# Mutating a helical minibinder against a bacterial VRR-NUC domain-containing protein

Target sequence: MAKLHSDLVQKSIKYLNSLPKSNFFPYSPGPYGRRAVSDIVGCYRSRFVAVEIKIGKDTLSSLQKRFIRKAQEADGFGRACWSIEEVRQFVKDINTKLEPTTAFRLST

Starting binder, 81 residues: DEDDEEEIEALRILIEAAEAMIEKIERMMRMVRRMMRRGGGNREDREYEEMLEEMRRNFEKALKKFKEMFREARRRAKKKR

Computed backbone of the complex, before any changes:
């Protein structure tokens, strides 16, 4: 479980940092995050972005849900992802929200 | 009130995350500027510094929003008491 989580975090950071105008870091729980609520934080296309990595049947805690909601309320993005495919889909969804006409063109 | 406490805690963590990211970015900017002084700076170094400056501004904007939300959440919790 810990190795699967760690592997997915590393794979996700590698992918996220391959994107244009992006910079992502693993978020360390040290003195600032005694109760870690996001595995990855960063910036993408001028927005704060948080990604929580989940394995198997794990789900978001109430604190993690609030963390994500508050990031969204501040014009950022946040999502829990269980696979690299879900991380890629999250990025696609961010792009769609930021470029509505781009989403229209892709559908035609 | 437990909902209020969780909201305040979530915002505190967001503020801490944004502050940590700004500090990392500022450290990276100092390193790039030092390298540019020694090596005369090339186009890639300047483009990287510009990206770091844009990123810092974006995180400062997010931090300001998180702090505003934090103060409002504390006000709401205080009002309920």
């Amino acid at each position: 479980m810990a190795k699967l989580h760690s592997d997915l975090v590393q794979k996700s950071i590698k992918y996220l940092n391959s994107l244009p105008k992006s910079n992502f870091f693993p978020y360390s729980p040290g003195p600032y995050g005694r109760r870690a609520v996001s595995d990855i934080v960063g910036c993408y296309r001028s927005r704060f972005v948080a990604v929580e990595i989940k394995i198997g049947k794990d789900t978001l805690s109430s604190l993690q849900k609030r963390f994500i909601r508050k990031a969204q309320e501040a014009d950022g993005f946040g999502r829990a992802c269980w696979s690299i495919e879900e991380v890629r889909q999250f990025v696609k969804d961010i792009n769609t929200k930021l470029e509505p006409t781009t989403a229209f063109r892709l559908s035609t | 009130d437990e909902d209020d406490e969780e909201e305040i805690e979530a915002l505190r963590i967001l503020i801490e995350a944004a502050e940590a990211m700004i500090e990392k970015i500022e450290r990276m900017m100092r390193m790039v500027r030092r390298m540019m002084r020694r090596g005369g700076g090339n186009r890639e170094d300047r483009e990287y510094e510009e990206m770091l400056e844009e990123m810092r501004r974006n995180f400062e904007k997010a931090l300001k929003k998180f702090k505003e939300m934090f103060r409002e959440a504390r006000r709401r919790a205080k009002k309920k008491r």

The target site combines a helical face, including L63, R66, F67, K70, A71 and A74, with strand residues such as N23, F25, V41, C43 and F48. Loops supply K21, Y27, V37 and S46. The binder lays two helices across this surface, each contributing both hydrophobic and polar contacts.

All complexes here are computed models, and all outcomes are predictions rather than measurements. Each variant is made from, and compared with, the best design so far. Mutations always refer to the binder.

## Variant 1: D3E and A17K

With D3E and A17K, the design ranks far worse, and the model cannot place it reliably. Binder D3 originally forms a salt bridge with target R66, while A17 touches target Y27. Glutamate preserves the charge at position 3, so the likelier problem is a long, charged lysine in alanine's small space, although neither mutation is tested alone.

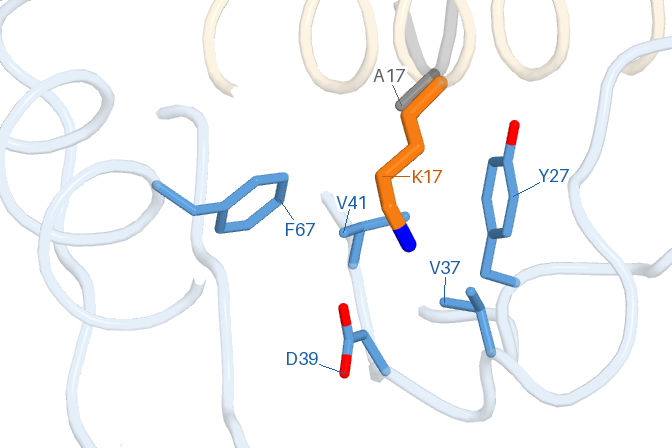
A17K near target Y27, V37 and F67, with the old side chain in gray, the new one in orange and target residues in blue. The close-ups each come from a single predicted structure, whose polar contacts are dashed; the text counts only contacts that most of the models share.

## Variant 2: L14K

L14K underperforms badly in silico, leaving no dependable binding arrangement. The original leucine nestles among target F48, F67, K70 and A71. Lysine would probably bury a positive charge in this largely nonpolar pocket, beside the target's own K70.

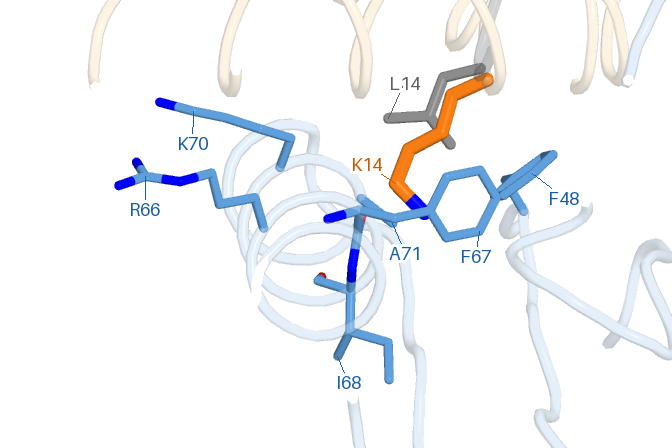
L14K, overlaid on the earlier design's pose, among target F48, F67, K70 and A71.

## Variant 3: L14P

L14P also ranks far worse, and its position on the target is uncertain. Proline cannot fill the pocket as leucine does, and it lacks the backbone hydrogen-bond donor that a helix needs. It may therefore both remove packing and distort the first helix.

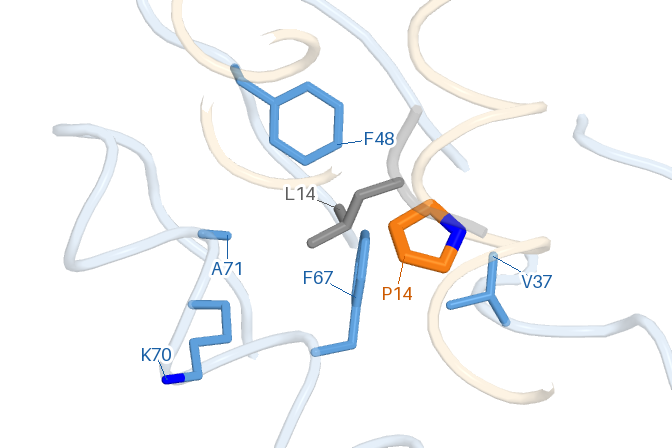
L14P with target F48, F67, K70 and A71.

## Variant 4: D3E and F59W

Combining D3E with F59W is predicted to destabilize the complex severely, and no reliable model emerges. Binder F59, on the second helix, lies against target G42, C43 and F48, where tryptophan may be too bulky. D3E, which lengthens the partner of target R66, is again present and cannot be excluded as a cause.

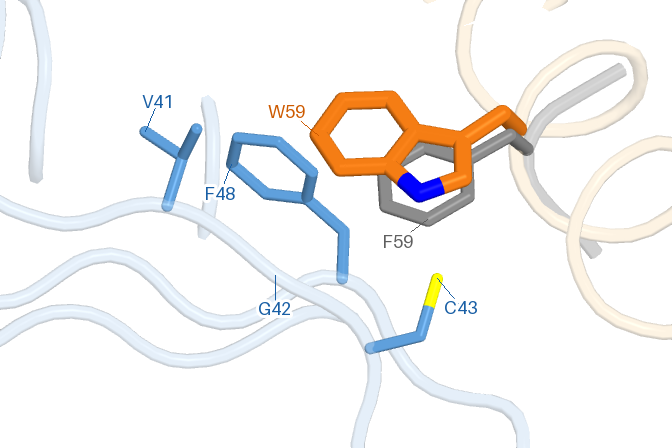
F59W beside target G42, C43 and F48.

## Variant 5: F59I

F59I ranks better and becomes the best design so far. Isoleucine keeps the contacts with target C43 and F48 but gives up G42. On the first helix, binder E6 now touches target L63, while E9 forms a salt bridge with target R35 and I13 also reaches that arginine. A smaller hydrophobic residue at position 59 may let the whole binder settle more comfortably.

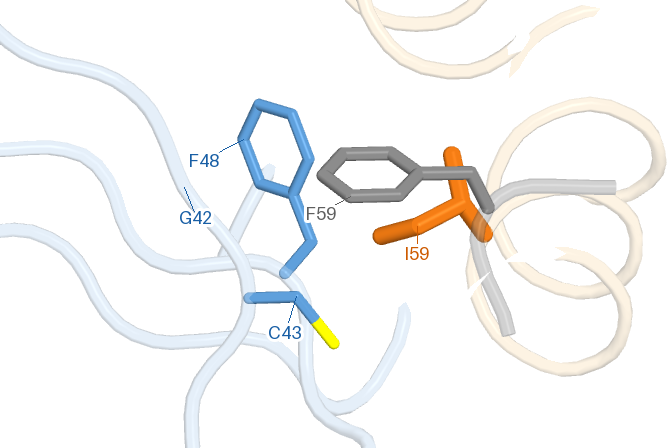
F59I with target G42, C43 and F48.

## Variant 6: E6M and A10V

The modelled interaction gets weaker with E6M and A10V, so the pair is dropped. Methionine stays against target L63 and R66 but loses glutamate's hydrogen bond to S62 and salt bridge to R66. Valine adds target L63 to alanine's contacts with R66 and F67, while binder E9 loses L63 and I13 loses target R35. The branched valine may crowd the closely apposed helices, but its effect is not isolated.

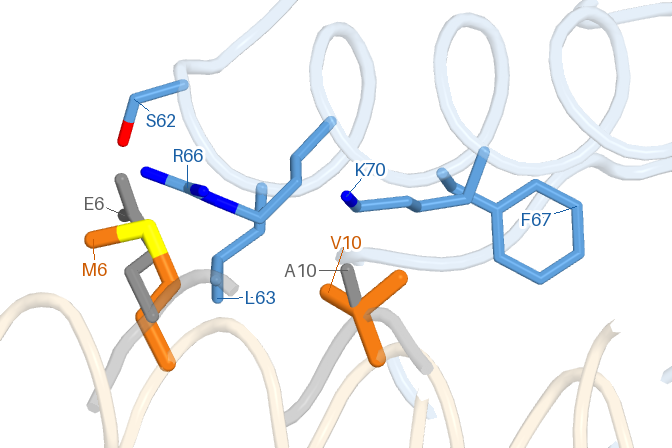
E6M and A10V facing target S62, L63, R66 and F67.

## Variant 7: E7D and E9Q

E7D with E9Q ranks about the same and is not retained. Binder D7 forms salt bridges with both R66 and K70 of the target, whereas E7 pairs only with K70. Neutral Q9 still touches target L63 but loses the salt bridge to R35. The gain and loss may offset each other.

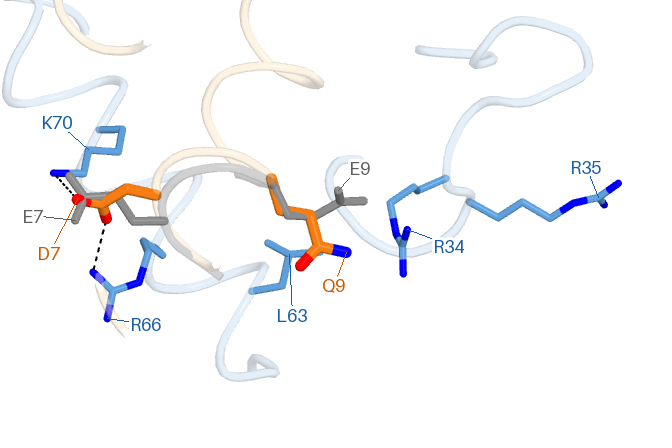
E7D and E9Q with target R35, L63, R66 and K70.

## Variant 8: E6M, E7D and A20L

Together, E6M, E7D and A20L outperform the best design so far in silico, and all are carried forward. Binder M6 trades polar bonds for packing along target S62, L63 and R66, while D7 pairs with R66 and K70, perhaps replacing the lost charge interaction. L20 reaches target Y27, giving a hydrophobic contact where alanine has no consistent partner.

E6M has now appeared in both a worse and a better variant, and E7D in a neutral one. A20L is thus a plausible contributor, but the gain belongs to the combination.

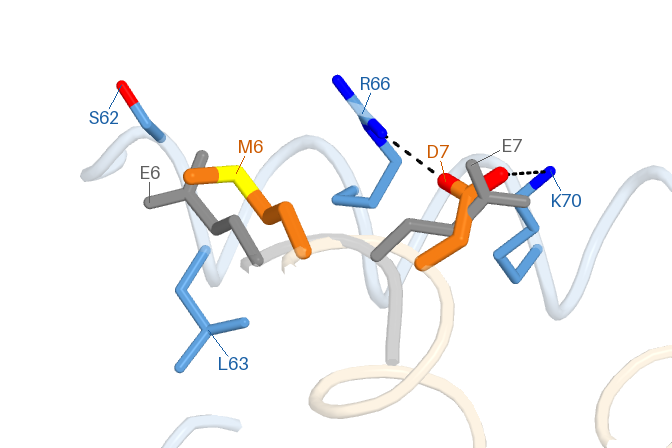
E6M and E7D beside target S62, L63, R66 and K70.

## Variant 9: D7W and E16D

The variant carrying D7W and E16D is far inferior by the score and has no trustworthy placement. Tryptophan removes the charge that pairs with target R66 and K70 and inserts a large ring. Binder E16 only grazes target Y27, so shortening it seems the less likely cause.

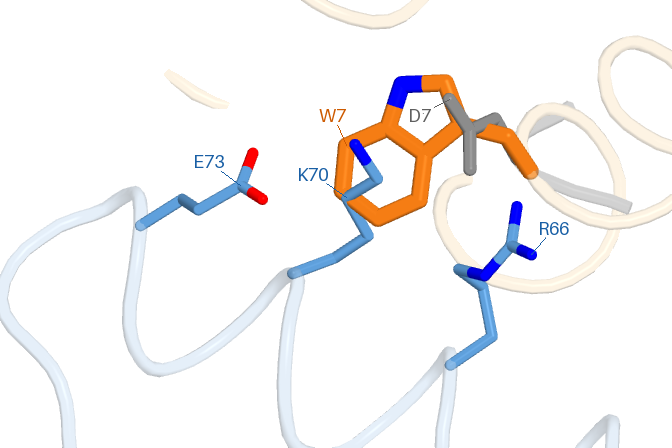
D7W, overlaid on the earlier design's pose, near target R66, K70 and E73.

## Variant 10: K24E and M69E

K24E and M69E make the modelled interaction much weaker. Binder position 24 touches target F25 both before and after. At position 69, methionine's packing against target K70 and A74 gives way to a salt bridge with K70, but the new glutamate also approaches the like-charged target E73. Binder L14 loses target A71 as well. Repulsion and lost packing may outweigh the salt bridge, though the charge reversal at position 24 could contribute.

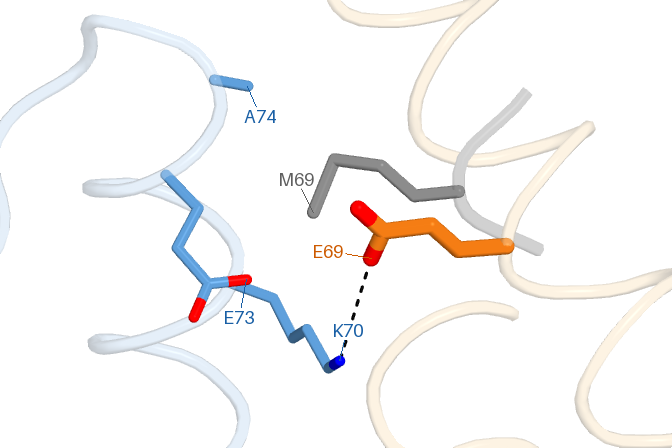
M69E with target K70, E73 and A74.

## Variant 11: M21I and M51D

M21I with M51D is predicted to stabilize the complex, and both are kept. Binder I21 retains methionine's contacts with target F25, V41, G42 and F48, losing C43. Binder position 51 goes from brushing target K21 and S22 to forming a salt bridge with K21. Either the less flexible hydrophobic side chain or the new charge pair could explain the gain.

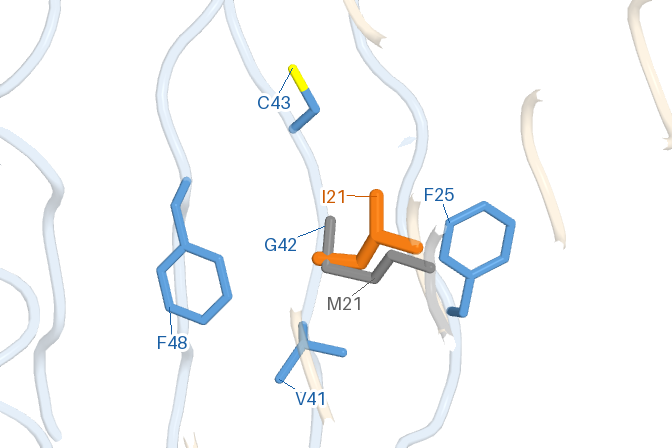
M21I against target F25, V41, G42, C43 and F48.

## Variant 12: E9L, I25L and K65T

E9L, I25L and K65T leave the ranking essentially unchanged and are set aside. Binder L9 makes less contact with target L63 than glutamate does, L25 gains contacts with target N23 and C43, and T65 preserves lysine's contact with target A74. Added contacts do not necessarily bring a predicted benefit.

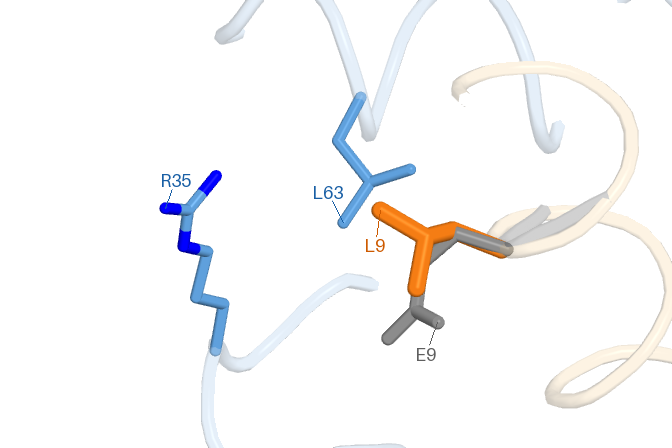
E9L near target R35 and L63.

## Variant 13: A10G, E54D and F66L

With A10G, E54D and F66L, the design underperforms by a wide margin and cannot be positioned reliably. Glycine removes the methyl group facing target R66 and F67 and tends to loosen helices. Leucine replaces the binder's aromatic ring against target F48, A71 and A74. Aspartate shortens a side chain that hydrogen-bonds to target S46. Lost packing is a reasonable explanation, but the effects cannot be separated.

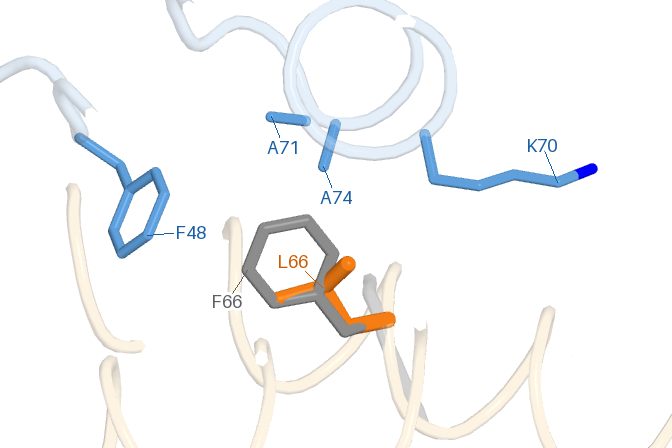
Binder F66L with target F48, K70, A71 and A74.

## Variant 14: K24S and A62T

K24S and A62T are superior by the score and are carried forward. Binder S24 keeps the contact with target F25 and adds a hydrogen bond to N23. Binder T62, like alanine, only skims target F48, and now skims A74 too. Elsewhere, binder E16 hydrogen-bonds to target Y27 and L20 reaches F25, while M28 and M55 lose some packing. The small serine may allow a closer fit along the strand, though threonine's share is unknown.

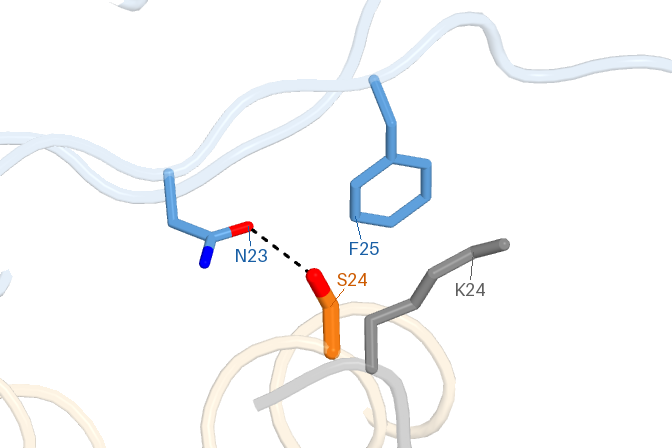
K24S beside target N23 and F25.

## Variant 15: D7E, I13V and L14D

D7E, I13V and L14D are predicted to destabilize the complex greatly, leaving its arrangement unresolved. D7E restores a glutamate that earlier designs accommodate near target K70, and I13V trims a side chain touching target Y27, V37 and F67. L14D is the strongest suspect because, like L14K, it puts a charge into the pocket formed by target F48 and F67.

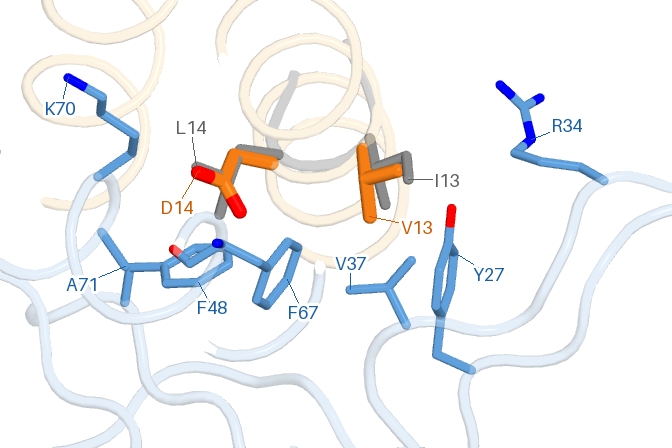
L14D and I13V, overlaid on the earlier design's pose, with target Y27, V37, F48 and F67.

## Variant 16: M28N

M28N makes no appreciable difference to the ranking and is not kept. Both side chains make only glancing contact with target N23, although binder I25 loses its contact with that residue. Position 28 appears to lie at the fringe of the interface.

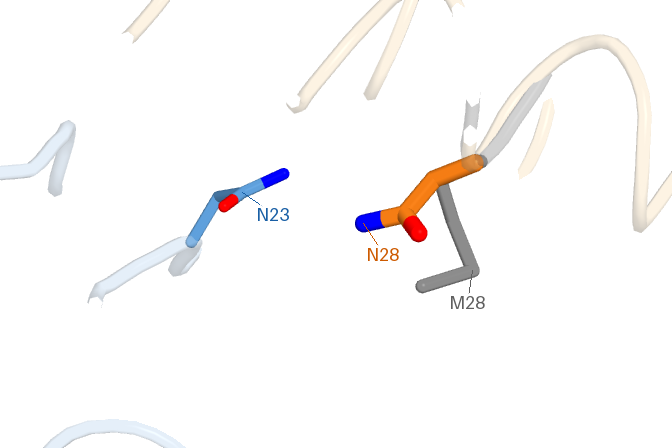
M28N near target N23.

## Variant 17: E9L and E54D

E9L with E54D performs about as well in silico as the best design so far, which stays in place. Binder L9 touches target L63 as glutamate does, and D54 turns a marginal contact with target S46 into a hydrogen bond. The tolerance of E54D here suggests that A10G, F66L or both account for the decline in variant 13.

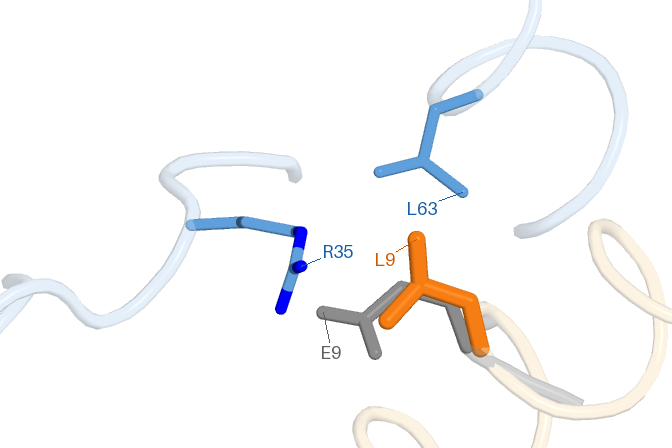
E9L alongside target R35 and L63.

## Variant 18: L11Y and E16H

The modelled interaction holds roughly steady with L11Y and E16H, and neither is adopted. Binder Y11 rests against target K70, as leucine does. Binder H16 preserves the hydrogen bond and packing with target Y27 and gains P29, but loses glutamate's salt bridge to R34. These exchanges and small shifts elsewhere appear to balance.

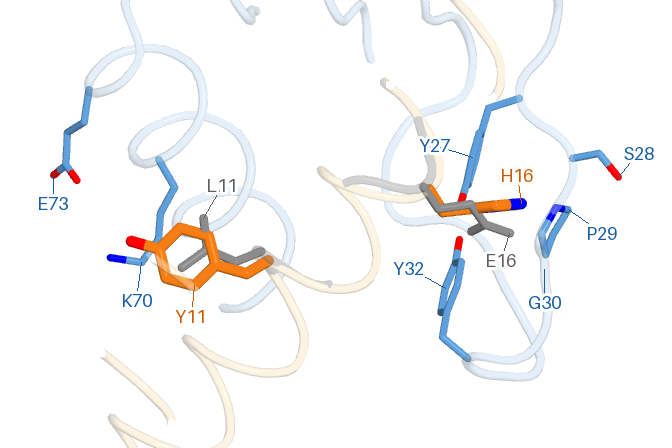
E16H and L11Y with target Y27, P29 and K70.

## The final design

The best design overall is variant 14. It carries E6M, E7D, A20L, M21I, K24S, M51D, F59I and A62T, ranks far better than the starting binder, and has a confidently predicted interface.

Final sequence: DEDDEMDIEALRILIEAAELIIESIERMMRMVRRMMRRGGGNREDREYEEDLEEMRRNIEKTLKKFKEMFREARRRAKKKR

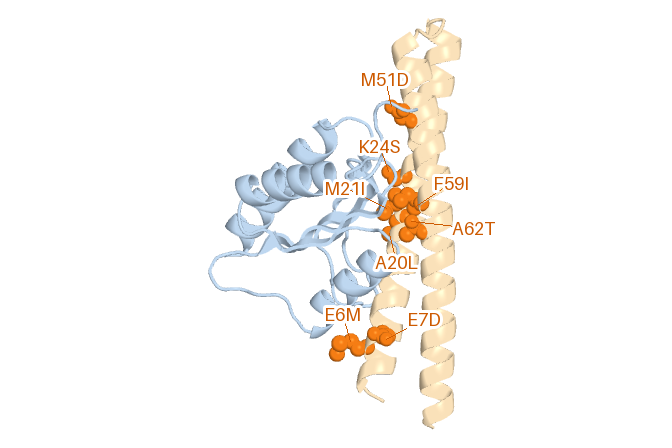
The final complex, with the target in pale blue, the binder in pale orange and side chains that differ from the start as orange spheres.

## What this target wants from a binder

The predictions favor a hydrophobic center built around target F48 and F67. Binder L14 has the clearest support, since lysine and proline each sharply weaken the modelled interaction on their own. At binder position 59, isoleucine is preferred to phenylalanine. Binder I13, L20, I21, F66 and M69 extend the nonpolar surface, with small alanines at 10 and 17, although the evidence for these comes from combined mutations.

Around that center, the models favor acidic binder residues at 3 and 7 facing target R66 and K70, with M6 lying alongside. A small hydrogen-bonding residue at binder position 24 suits target N23. An acid at binder position 51 may suit target K21, though the final model shows only packing there. Binder positions 9, 11, 16, 28 and 54 tolerate some substitutions with little predicted change.

The predictions argue against charge or proline at binder position 14. Less directly, they discourage lysine at 17, tryptophan at 7 or 59, glycine or valine at 10, a smaller side chain at 66, and an acid at 69 beside target E73.